Interviewer: The target is a DUF3768 domain-containing protein from Alphaproteobacteria.

Target sequence: MNNTEKIRLQNDALRLGMVRNGLFHVTSGIADQGAGFVMRARQQVAAYNNFTLDNDPYGEHDFGAFELDGQKLFFKIDYYDLETRAGSPDPADPDVTCRVLTVMLASEY

Starting minibinder sequence: GKMTEEEVIKRLKEIKKEMKKFMQEFAESDDPEERKNLRILHKEAKKEFFETVKKNGLEDFIYLFIP

Here is the predicted structure of the unmutated complex.
């Protein structure tokens, strides 16, 4: 399995909450709309499958765009070292990578 | 010369501004080719950000990645 495929599978697993060194974060624009909205946004991220050449040209599944309650939202996944002090030394290696998924309003990017 | 810490921080903030600009344009575009190019430009800017941090040993600037 090449590195892109390893990264994609781990990012897919992160959206389902199934990774060891993963974090899920929401921005203030999401959190301020209440726990129900946060839960629904998390559910949309978990179910997201609209990866296309134009939004995901590298095939890593590290970004998505969707609508919730008429609002445009993004999620992104970033790869840090385990202490979240720098970028991951090897994003394909889950033992040295902390994956952070962030859900935000598109306007908050 | 070698960049000072202040100059590196300024460059990192510029890269983050570019990343933000690319994604705001992406959010407003309905042209698939333009959207694809913006995603590519964003990914390359993000790569430059991490490389700049690593090259200059400035590990504590991770806070600049978070929106």
């Amino acid at each position: 399995m090449n590195n892109t495929e390893k990264i994609r599978l781990q990012n897919d697993a992160l959206r389902l909450g199934m990774v060891r060194n993963g974090l899920f974060h929401v921005t203030s624009g999401i959190a301020d709309q209440g726990a129900g909205f946060v839960m629904r946004a998390r559910q949309q991220v978990a179910a997201y499958n609209n990866f296309t050449l134009d939004n995901d040209p590298y095939g890593e599944h590290d970004f998505g765009a969707f609508e919730l309650d008429g609002q445009k939202l993004f999620f992104k996944i970033d790869y840090y070292d385990l202490e979240t002090r720098a970028g991951s030394p090897d994003p394909a290696d889950p033992d040295v990578t902390c994956r952070v998924l962030t859900v935000m309003l598109a306007s908050e990017y | 010369g070698k960049m000072t810490e202040e100059e590196v921080i300024k460059r990192l903030k510029e890269i983050k501004k570019e990343m933000k600009k690319f994604m705001q344009e992406f959010a407003e575009s309905d042209d698939p080719e333009e959207r694809k190019n913006l995603r590519i430009l964003h990914k390359e800017a993000k790569k430059e950000f991490f490389e700049t941090v690593k090259k200059n040993g400035l590990e504590d600037f991770i806070y600049l990645f978070i929106p």

Designer: All structures and substitution effects here are inferred from computer predictions, not measured.

Interviewer: Evaluate the effect of Met23Leu/Ala27Val/Glu44Lys on the binder's affinity.

Designer: Predicted affinity falls sharply. In binder helix 1, Leu23 keeps methionine's contacts with target Phe63, Phe74 and Tyr109, while Val27 trades a backbone hydrogen bond to target Lys72 for packing. Position 44, in helix 2, stays peripheral. Binder Phe26 and His42 lose aromatic contacts, so the branched side chains may disturb the fit nearby.

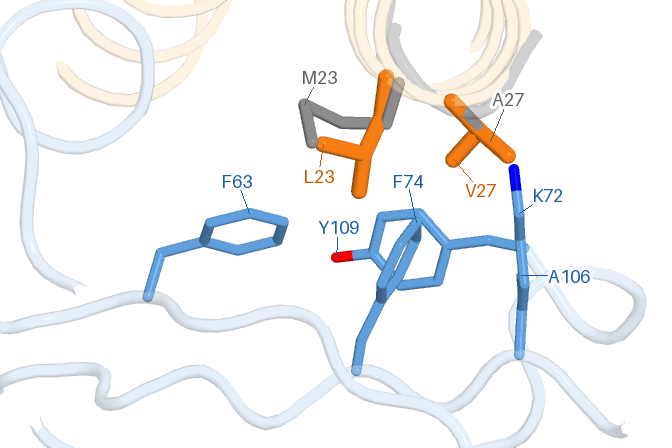
Met23Leu/Ala27Val, with old side chains gray, new ones orange, and target residues including Phe63, Lys72 and Phe74 blue. These views use one predicted model apiece and draw its polar contacts as dashes; some don't hold up in repeat predictions, and the text doesn't count them.

Interviewer: How does Gln24Tyr/Lys46Phe/Glu59Met alter recognition of the target?

Designer: Predicted recognition worsens greatly, and no reliable pose emerges. Originally, Gln24 in helix 1 hydrogen-bonds to target Ala106, Lys46 in helix 2 pairs with target Asp78, and binder loop residue Glu59 lies against target Arg85 and Ala86. Phenylalanine cannot supply lysine's salt bridge, which may contribute.

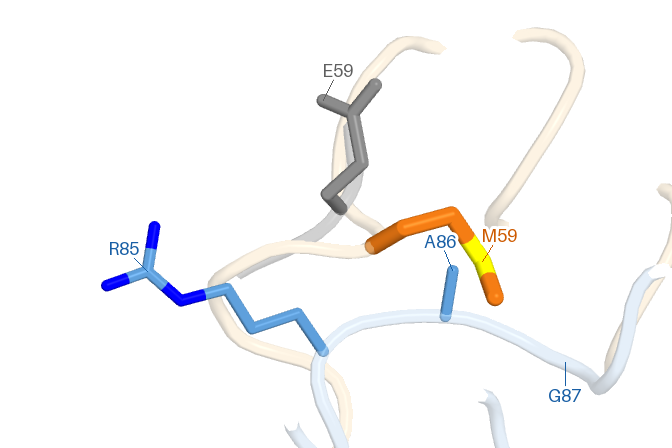
Glu59Met beside target Arg85, Ala86 and Gly87.

Interviewer: Is Phe26Lys/Glu44Asp/Ile62Met predicted to improve on the incumbent?

Designer: No, it is a large step backward, with uncertain placement. Binder Phe26 normally rests against target Asn55, Phe63 and Phe74, a largely aromatic patch where burying lysine's charge is probably costly. Changing peripheral Glu44, or the binder loop's Ile62 beside target Tyr80, could also matter.

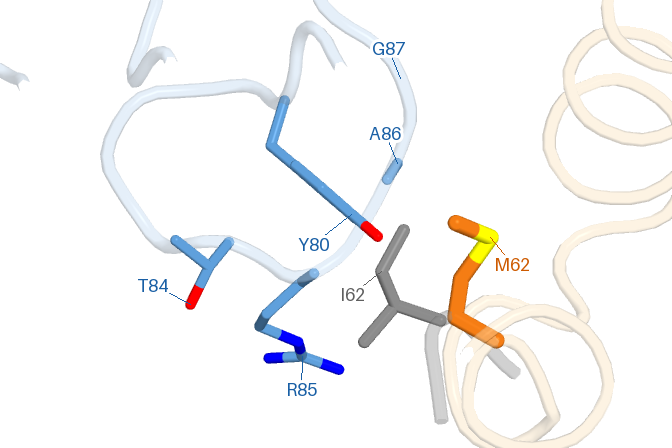
Ile62Met near target Tyr80, Arg85 and Ala86.

Interviewer: Is Met23Phe/Phe26Tyr/Pro67Glu likely to make the binder stickier?

Designer: No, it is predicted to be far less sticky, and the pose shifts. Binder Phe23 retains methionine's aromatic partners, but Tyr26 loses both target phenylalanines, keeping only Asn55. At the binder's tail, Glu67 gives up proline's contact with target Lys76. Aromatic character alone seems insufficient for this patch.

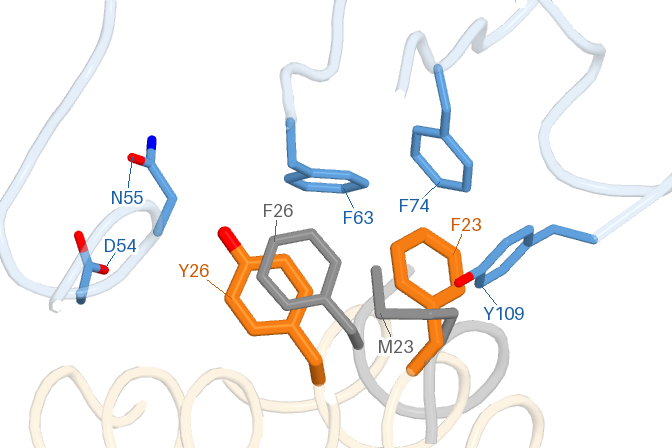
Met23Phe/Phe26Tyr with target Asn55, Phe63, Phe74 and Tyr109.

Interviewer: Verdict on Met23Trp/Gln24His/Ile40Tyr?

Designer: Strongly detrimental in the prediction, with no dependable pose. Tryptophan may crowd the target rings that flexible Met23 fits, and tyrosine may be too large where helix 2's Ile40 meets target Pro57 and Tyr58. Binder Gln24's hydrogen bond is also at risk.

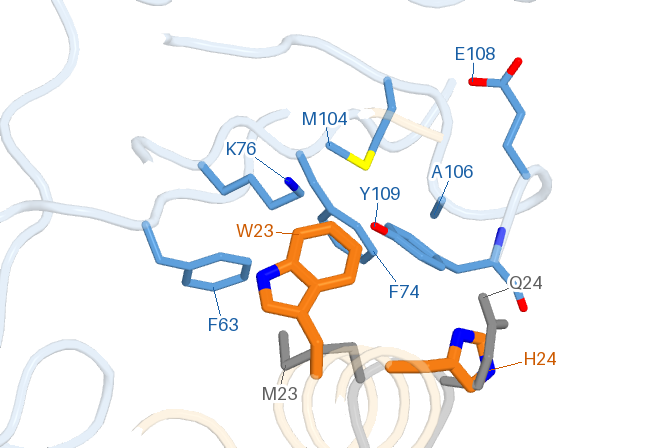
Met23Trp/Gln24His near target Phe63, Phe74, Ala106 and Tyr109.

Interviewer: What's the verdict on Lys36Pro/Arg39Asn/Phe50Asn?

Designer: Unfavourable, with much weaker predicted binding and unresolved placement. All three sit in helix 2. Lys36 shares a backbone hydrogen bond with target Asp54, which proline could disrupt by distorting the helix. Asparagine lacks both arginine's reach toward target Asn55 and phenylalanine's broad surface against target Tyr80.

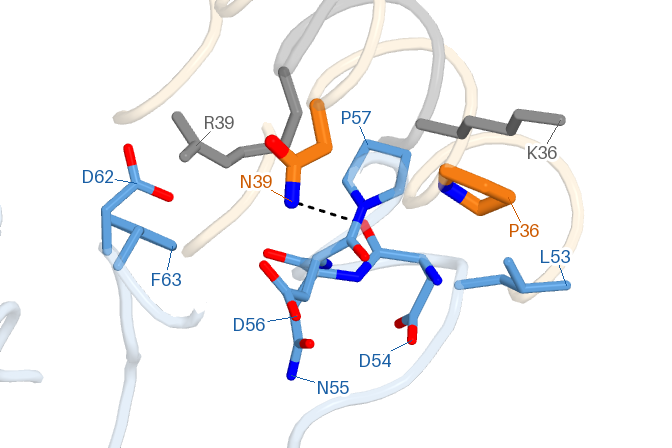
Lys36Pro/Arg39Asn with target Asp54, Asn55, Pro57 and Phe63.

Interviewer: Evaluate the effect of Phe26Met/Ala27Thr/Phe65Arg on affinity.

Designer: Computed affinity drops steeply. Binder Met26 keeps only target Phe63, and Thr27 touches target Phe74 but loses the backbone bond to Lys72. In the binder loop, Arg65 loses phenylalanine's faint contacts. Methionine may be too slender to replace the ring at 26.

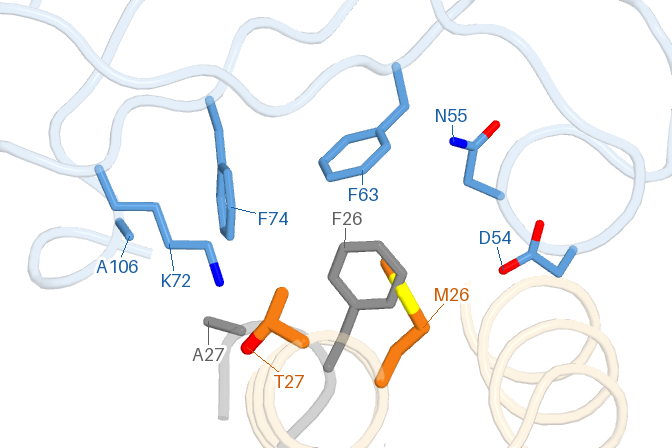
Phe26Met/Ala27Thr beside target Asn55, Phe63, Lys72 and Phe74.

Interviewer: How does Gln24Trp/Ile40Asn/Phe50Leu alter recognition?

Designer: Modelled recognition is far worse, and the new contacts are uncertain. Tryptophan may not reproduce glutamine's bond to the target's Ala106 backbone. In helix 2, polar Asn40 probably suits target Pro57 and Tyr58 less than isoleucine, while Leu50 offers target Tyr80 less surface.

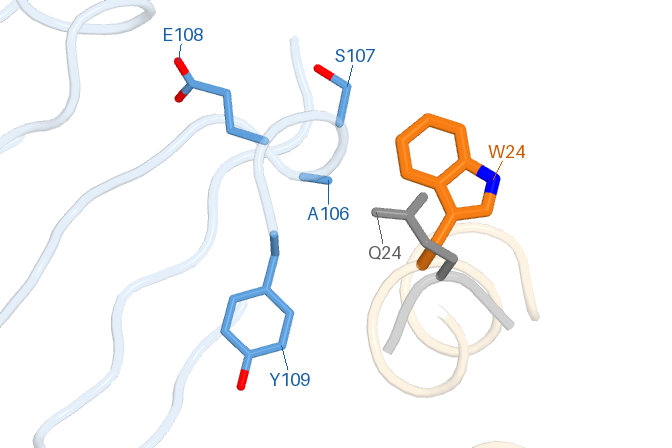
Gln24Trp near target Ala106, Ser107, Glu108 and Tyr109.

Interviewer: Is Met23Arg/Phe26Asp/Pro32His a predicted improvement?

Designer: No, a major step backward, without a trustworthy pose. Charges replace two hydrophobic side chains facing target Phe63 and Phe74, and stripping water from them is probably expensive. Pro32, early in helix 2, originally just grazes target Asp54.

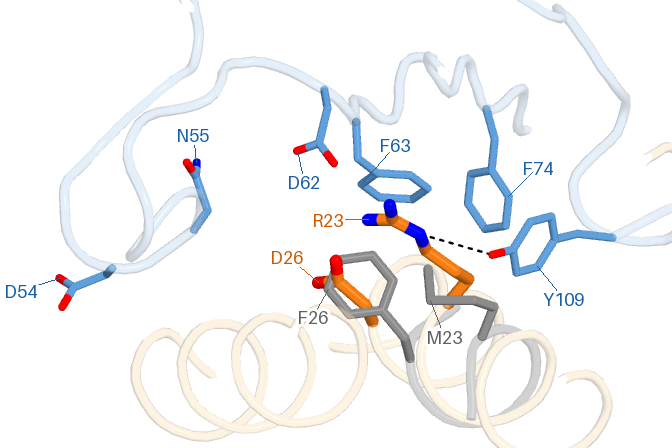
Met23Arg/Phe26Asp with target Asn55, Phe63, Phe74 and Tyr109.

Interviewer: Is Phe26Tyr/Arg39Lys/Ile40Asn likely to be stickier?

Designer: No, it is expected to be much less sticky, with no settled placement. Tyrosine adds a hydroxyl beside the target phenylalanines, lysine may miss arginine's bond to target Asn55, and asparagine removes hydrophobic surface facing target Pro57. Their individual effects cannot be separated.

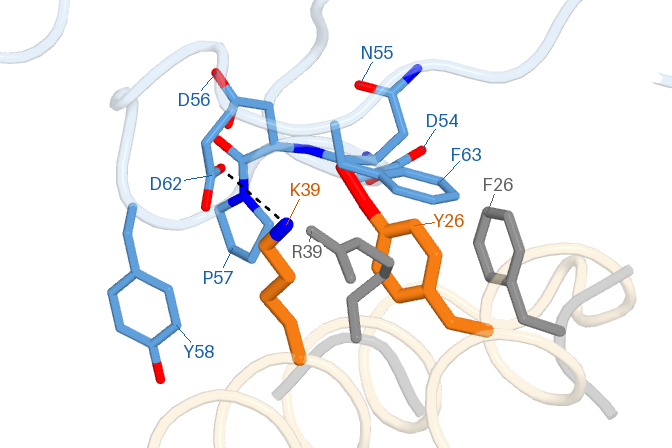
Phe26Tyr/Arg39Lys near target Asn55, Pro57, Asp62 and Phe63.

Interviewer: Verdict on Glu18Ala/Met19Ile/Lys36Arg?

Designer: Beneficial in the prediction, so this variant replaces the starting design as incumbent. In helix 1, Ile19 packs against target Tyr109, which methionine only brushes, while position 18 still has no steady contact. Binder Arg36 preserves lysine's contacts with target Leu53, Asp54 and Pro57. Salt bridges also appear from binder Glu28 to target Lys72 and from binder Arg39 to target Asp62. Closer packing and charge pairing plausibly help, though no single substitution can take credit.

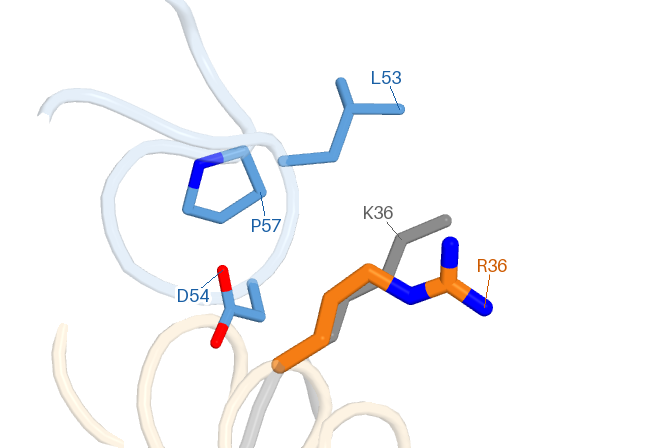
Lys36Arg beside target Leu53, Asp54 and Pro57.

Interviewer: What's the verdict on Met3Glu/Leu58Pro/Phe61Val?

Designer: Neutral: predicted binding is about unchanged, and the incumbent stays. These binder loop positions lack steady contacts, and afterward only Pro58 skims target Arg85. Binder Asp60 loses its salt bridge to that arginine, suggesting the pairing is dispensable.

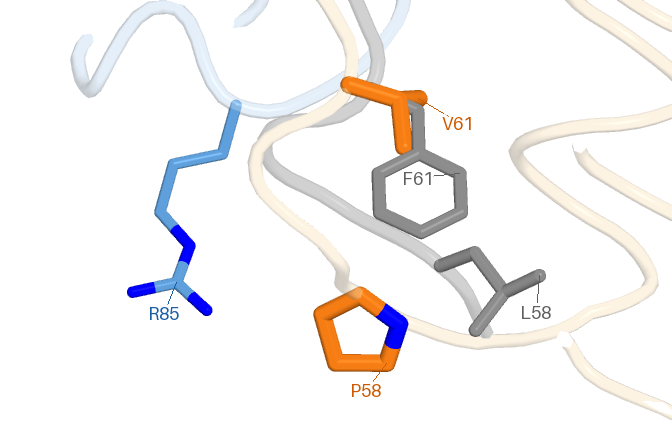
Leu58Pro/Phe61Val near target Arg85, with the old binder overlaid on the new pose.

Interviewer: Evaluate the effect of Phe26Ser/Arg39Tyr/Ile62Tyr on affinity.

Designer: Predicted affinity decreases greatly. Binder Ser26 keeps only target Phe63. Tyr39 hydrogen-bonds to target Asp62 but forfeits arginine's salt bridge and its bond to target Asn55, while binder Tyr62 retains only target Arg85. Binder Ile19 and Met23 also lose target Tyr109, suggesting helix 1 sits less snugly.

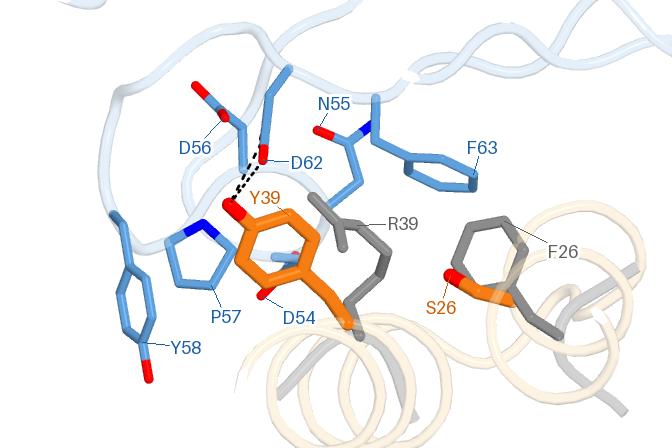
Phe26Ser/Arg39Tyr with target Asn55, Pro57, Asp62 and Phe63.

Interviewer: How does Lys43Phe/Lys46Ala/Phe50Tyr alter recognition?

Designer: Predicted recognition worsens severely. Helix 2 loses the salt bridges from Lys43 to target Glu60 and Asp62, and from Lys46 to target Asp78. Phe43 still contacts target Tyr58, Ala46 holds nothing steadily, and Tyr50 exchanges packing against target Tyr80 and Gly87 for a hydrogen bond to Asp78. This acidic surface appears to want positive partners.

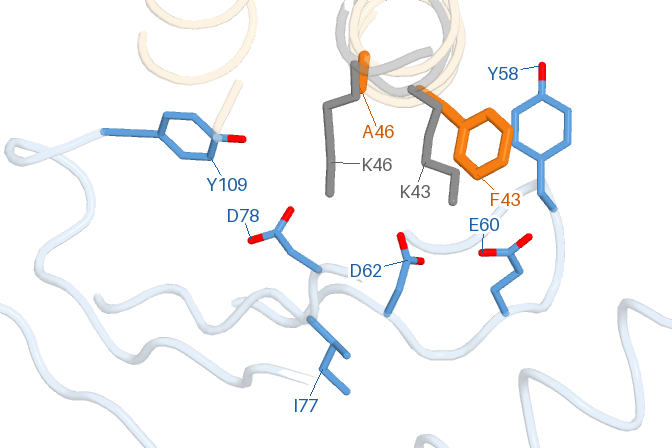
Lys43Phe/Lys46Ala near target Tyr58, Glu60, Asp62 and Asp78.

Interviewer: Is Met23Arg/Ala27Asp/Ile66Ala predicted to improve on the incumbent?

Designer: No, it falls far behind and cannot be placed reliably. Binder Met23 and Ala27 both touch target Phe74 in the incumbent, so charges there probably fit poorly. Alanine also shortens the binder loop side chain that meets target Tyr80.

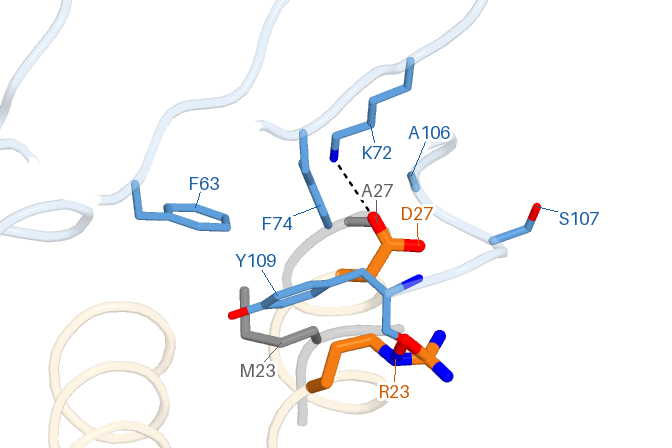
Met23Arg/Ala27Asp with target Phe63, Lys72, Phe74 and Tyr109.

Interviewer: Is Pro32Lys/Leu58Pro/Ile66Arg likely to make the binder stickier?

Designer: Yes, it is predicted to be stickier and becomes the incumbent. In helix 2, Lys32 rests against target Asp54, which proline scarcely reaches. Positive charge may suit that acidic loop, although no new salt bridge appears. In the binder loop, Pro58 has no steady contact, and Arg66 touches target Tyr80 less than isoleucine does. The contacts explain the gain only partly.

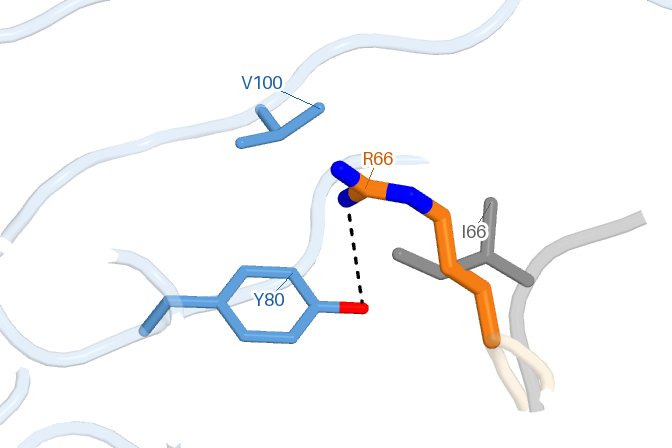
Ile66Arg near target Tyr80 and Val100.

Interviewer: Verdict on Lys20Arg/Arg39Lys/Arg66Gln?

Designer: Highly detrimental, as modelled. In helix 1, Arg20 keeps lysine's hold on target Tyr109 and adds a bond to the Ser107 backbone, while binder Gln66 loses a marginal contact. Binder Lys39 still touches target Pro57 and Phe63 but loses the Asn55 hydrogen bond and Asp62 salt bridge. Arginine's forked tip may matter at 39 beyond its charge.

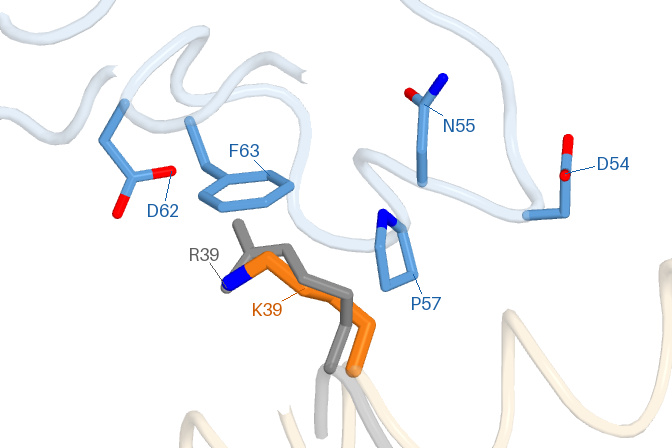
Arg39Lys with target Asn55, Pro57, Asp62 and Phe63.

Interviewer: What's the verdict on Lys55Glu/Phe65Met/Pro67Ile?

Designer: Neutral, with similar predicted binding, so the incumbent remains. Position 55 in helix 2 stays uninvolved, and binder Met65 makes only glancing contacts. Terminal Ile67 packs broadly, including against target Lys76, Met104 and Tyr109, but proline's backbone bond to Tyr109 disappears, as does binder Gln24's bond to target Ala106. Gains and losses may cancel.

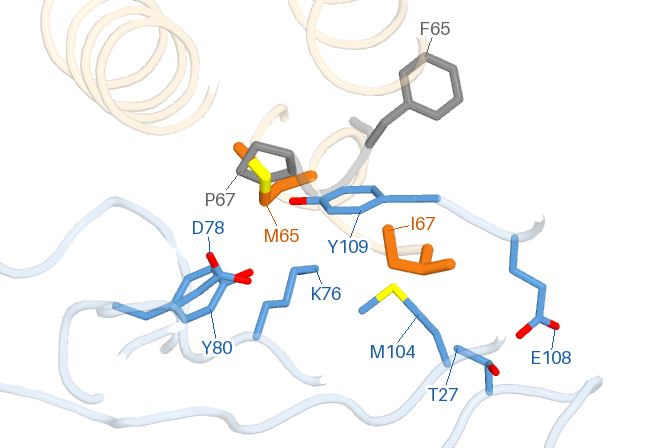
Phe65Met/Pro67Ile near target Lys76, Tyr80, Met104 and Tyr109, with the old binder overlaid on the new pose.

Interviewer: Evaluate the effect of Met23Phe/Phe26Gly/Arg39Pro on affinity.

Designer: Expected affinity plunges, leaving no credible pose. Phenylalanine adds bulk against the target's aromatic patch, glycine removes a ring from it, and proline eliminates arginine's bonds to target Asn55 and Asp62. Glycine and proline may also destabilise their helices.

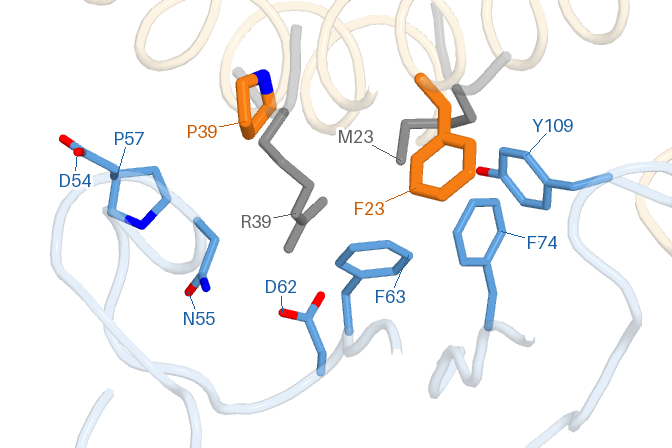
Met23Phe/Arg39Pro with target Asn55, Asp62, Phe63 and Phe74.

Interviewer: Which design is best overall?

Designer: The one combining Glu18Ala/Met19Ile/Lys36Arg with Pro32Lys/Leu58Pro/Ile66Arg. It is predicted to be far better than the start, with a confidently modelled interface.

Final sequence: GKMTEEEVIKRLKEIKKAIKKFMQEFAESDDKEERRNLRILHKEAKKEFFETVKKNGPEDFIYLFRP

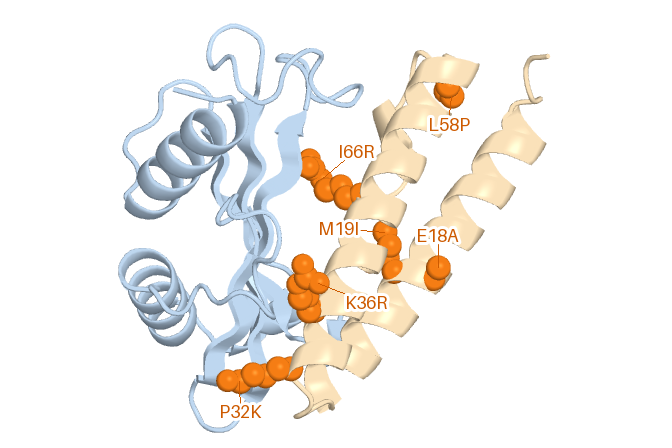
The final complex, with the target pale blue, the binder pale orange and substituted side chains as orange spheres.

Interviewer: What does this target want from a binder?

Designer: Substitutions come in groups, so individual preferences are inferences. In helix 1, the predictions favour hydrophobic Ile19, Met23 and Phe26 against the target's Phe63, Phe74 and Tyr109 patch. Around them sit small Ala27, hydrogen-bonding Lys20 and Gln24, and Glu28 paired with target Lys72.

In helix 2, they favour positive side chains: Lys32, Arg35 and Arg36 around target Asp54, Arg39 at target Asn55 and Asp62, Lys43 at target Glu60 and Asp62, and Lys46 at target Asp78. Binder Ile40, His42 and Phe50 pack against target Tyr58, Tyr109 and Tyr80 respectively.

The binder's loops appear more tolerant. The predictions disfavour variants that charge or reshape the residues on the aromatic patch, replace Arg39 even with lysine, strip helix 2's salt bridges, or put glycine or proline within the contacting helices.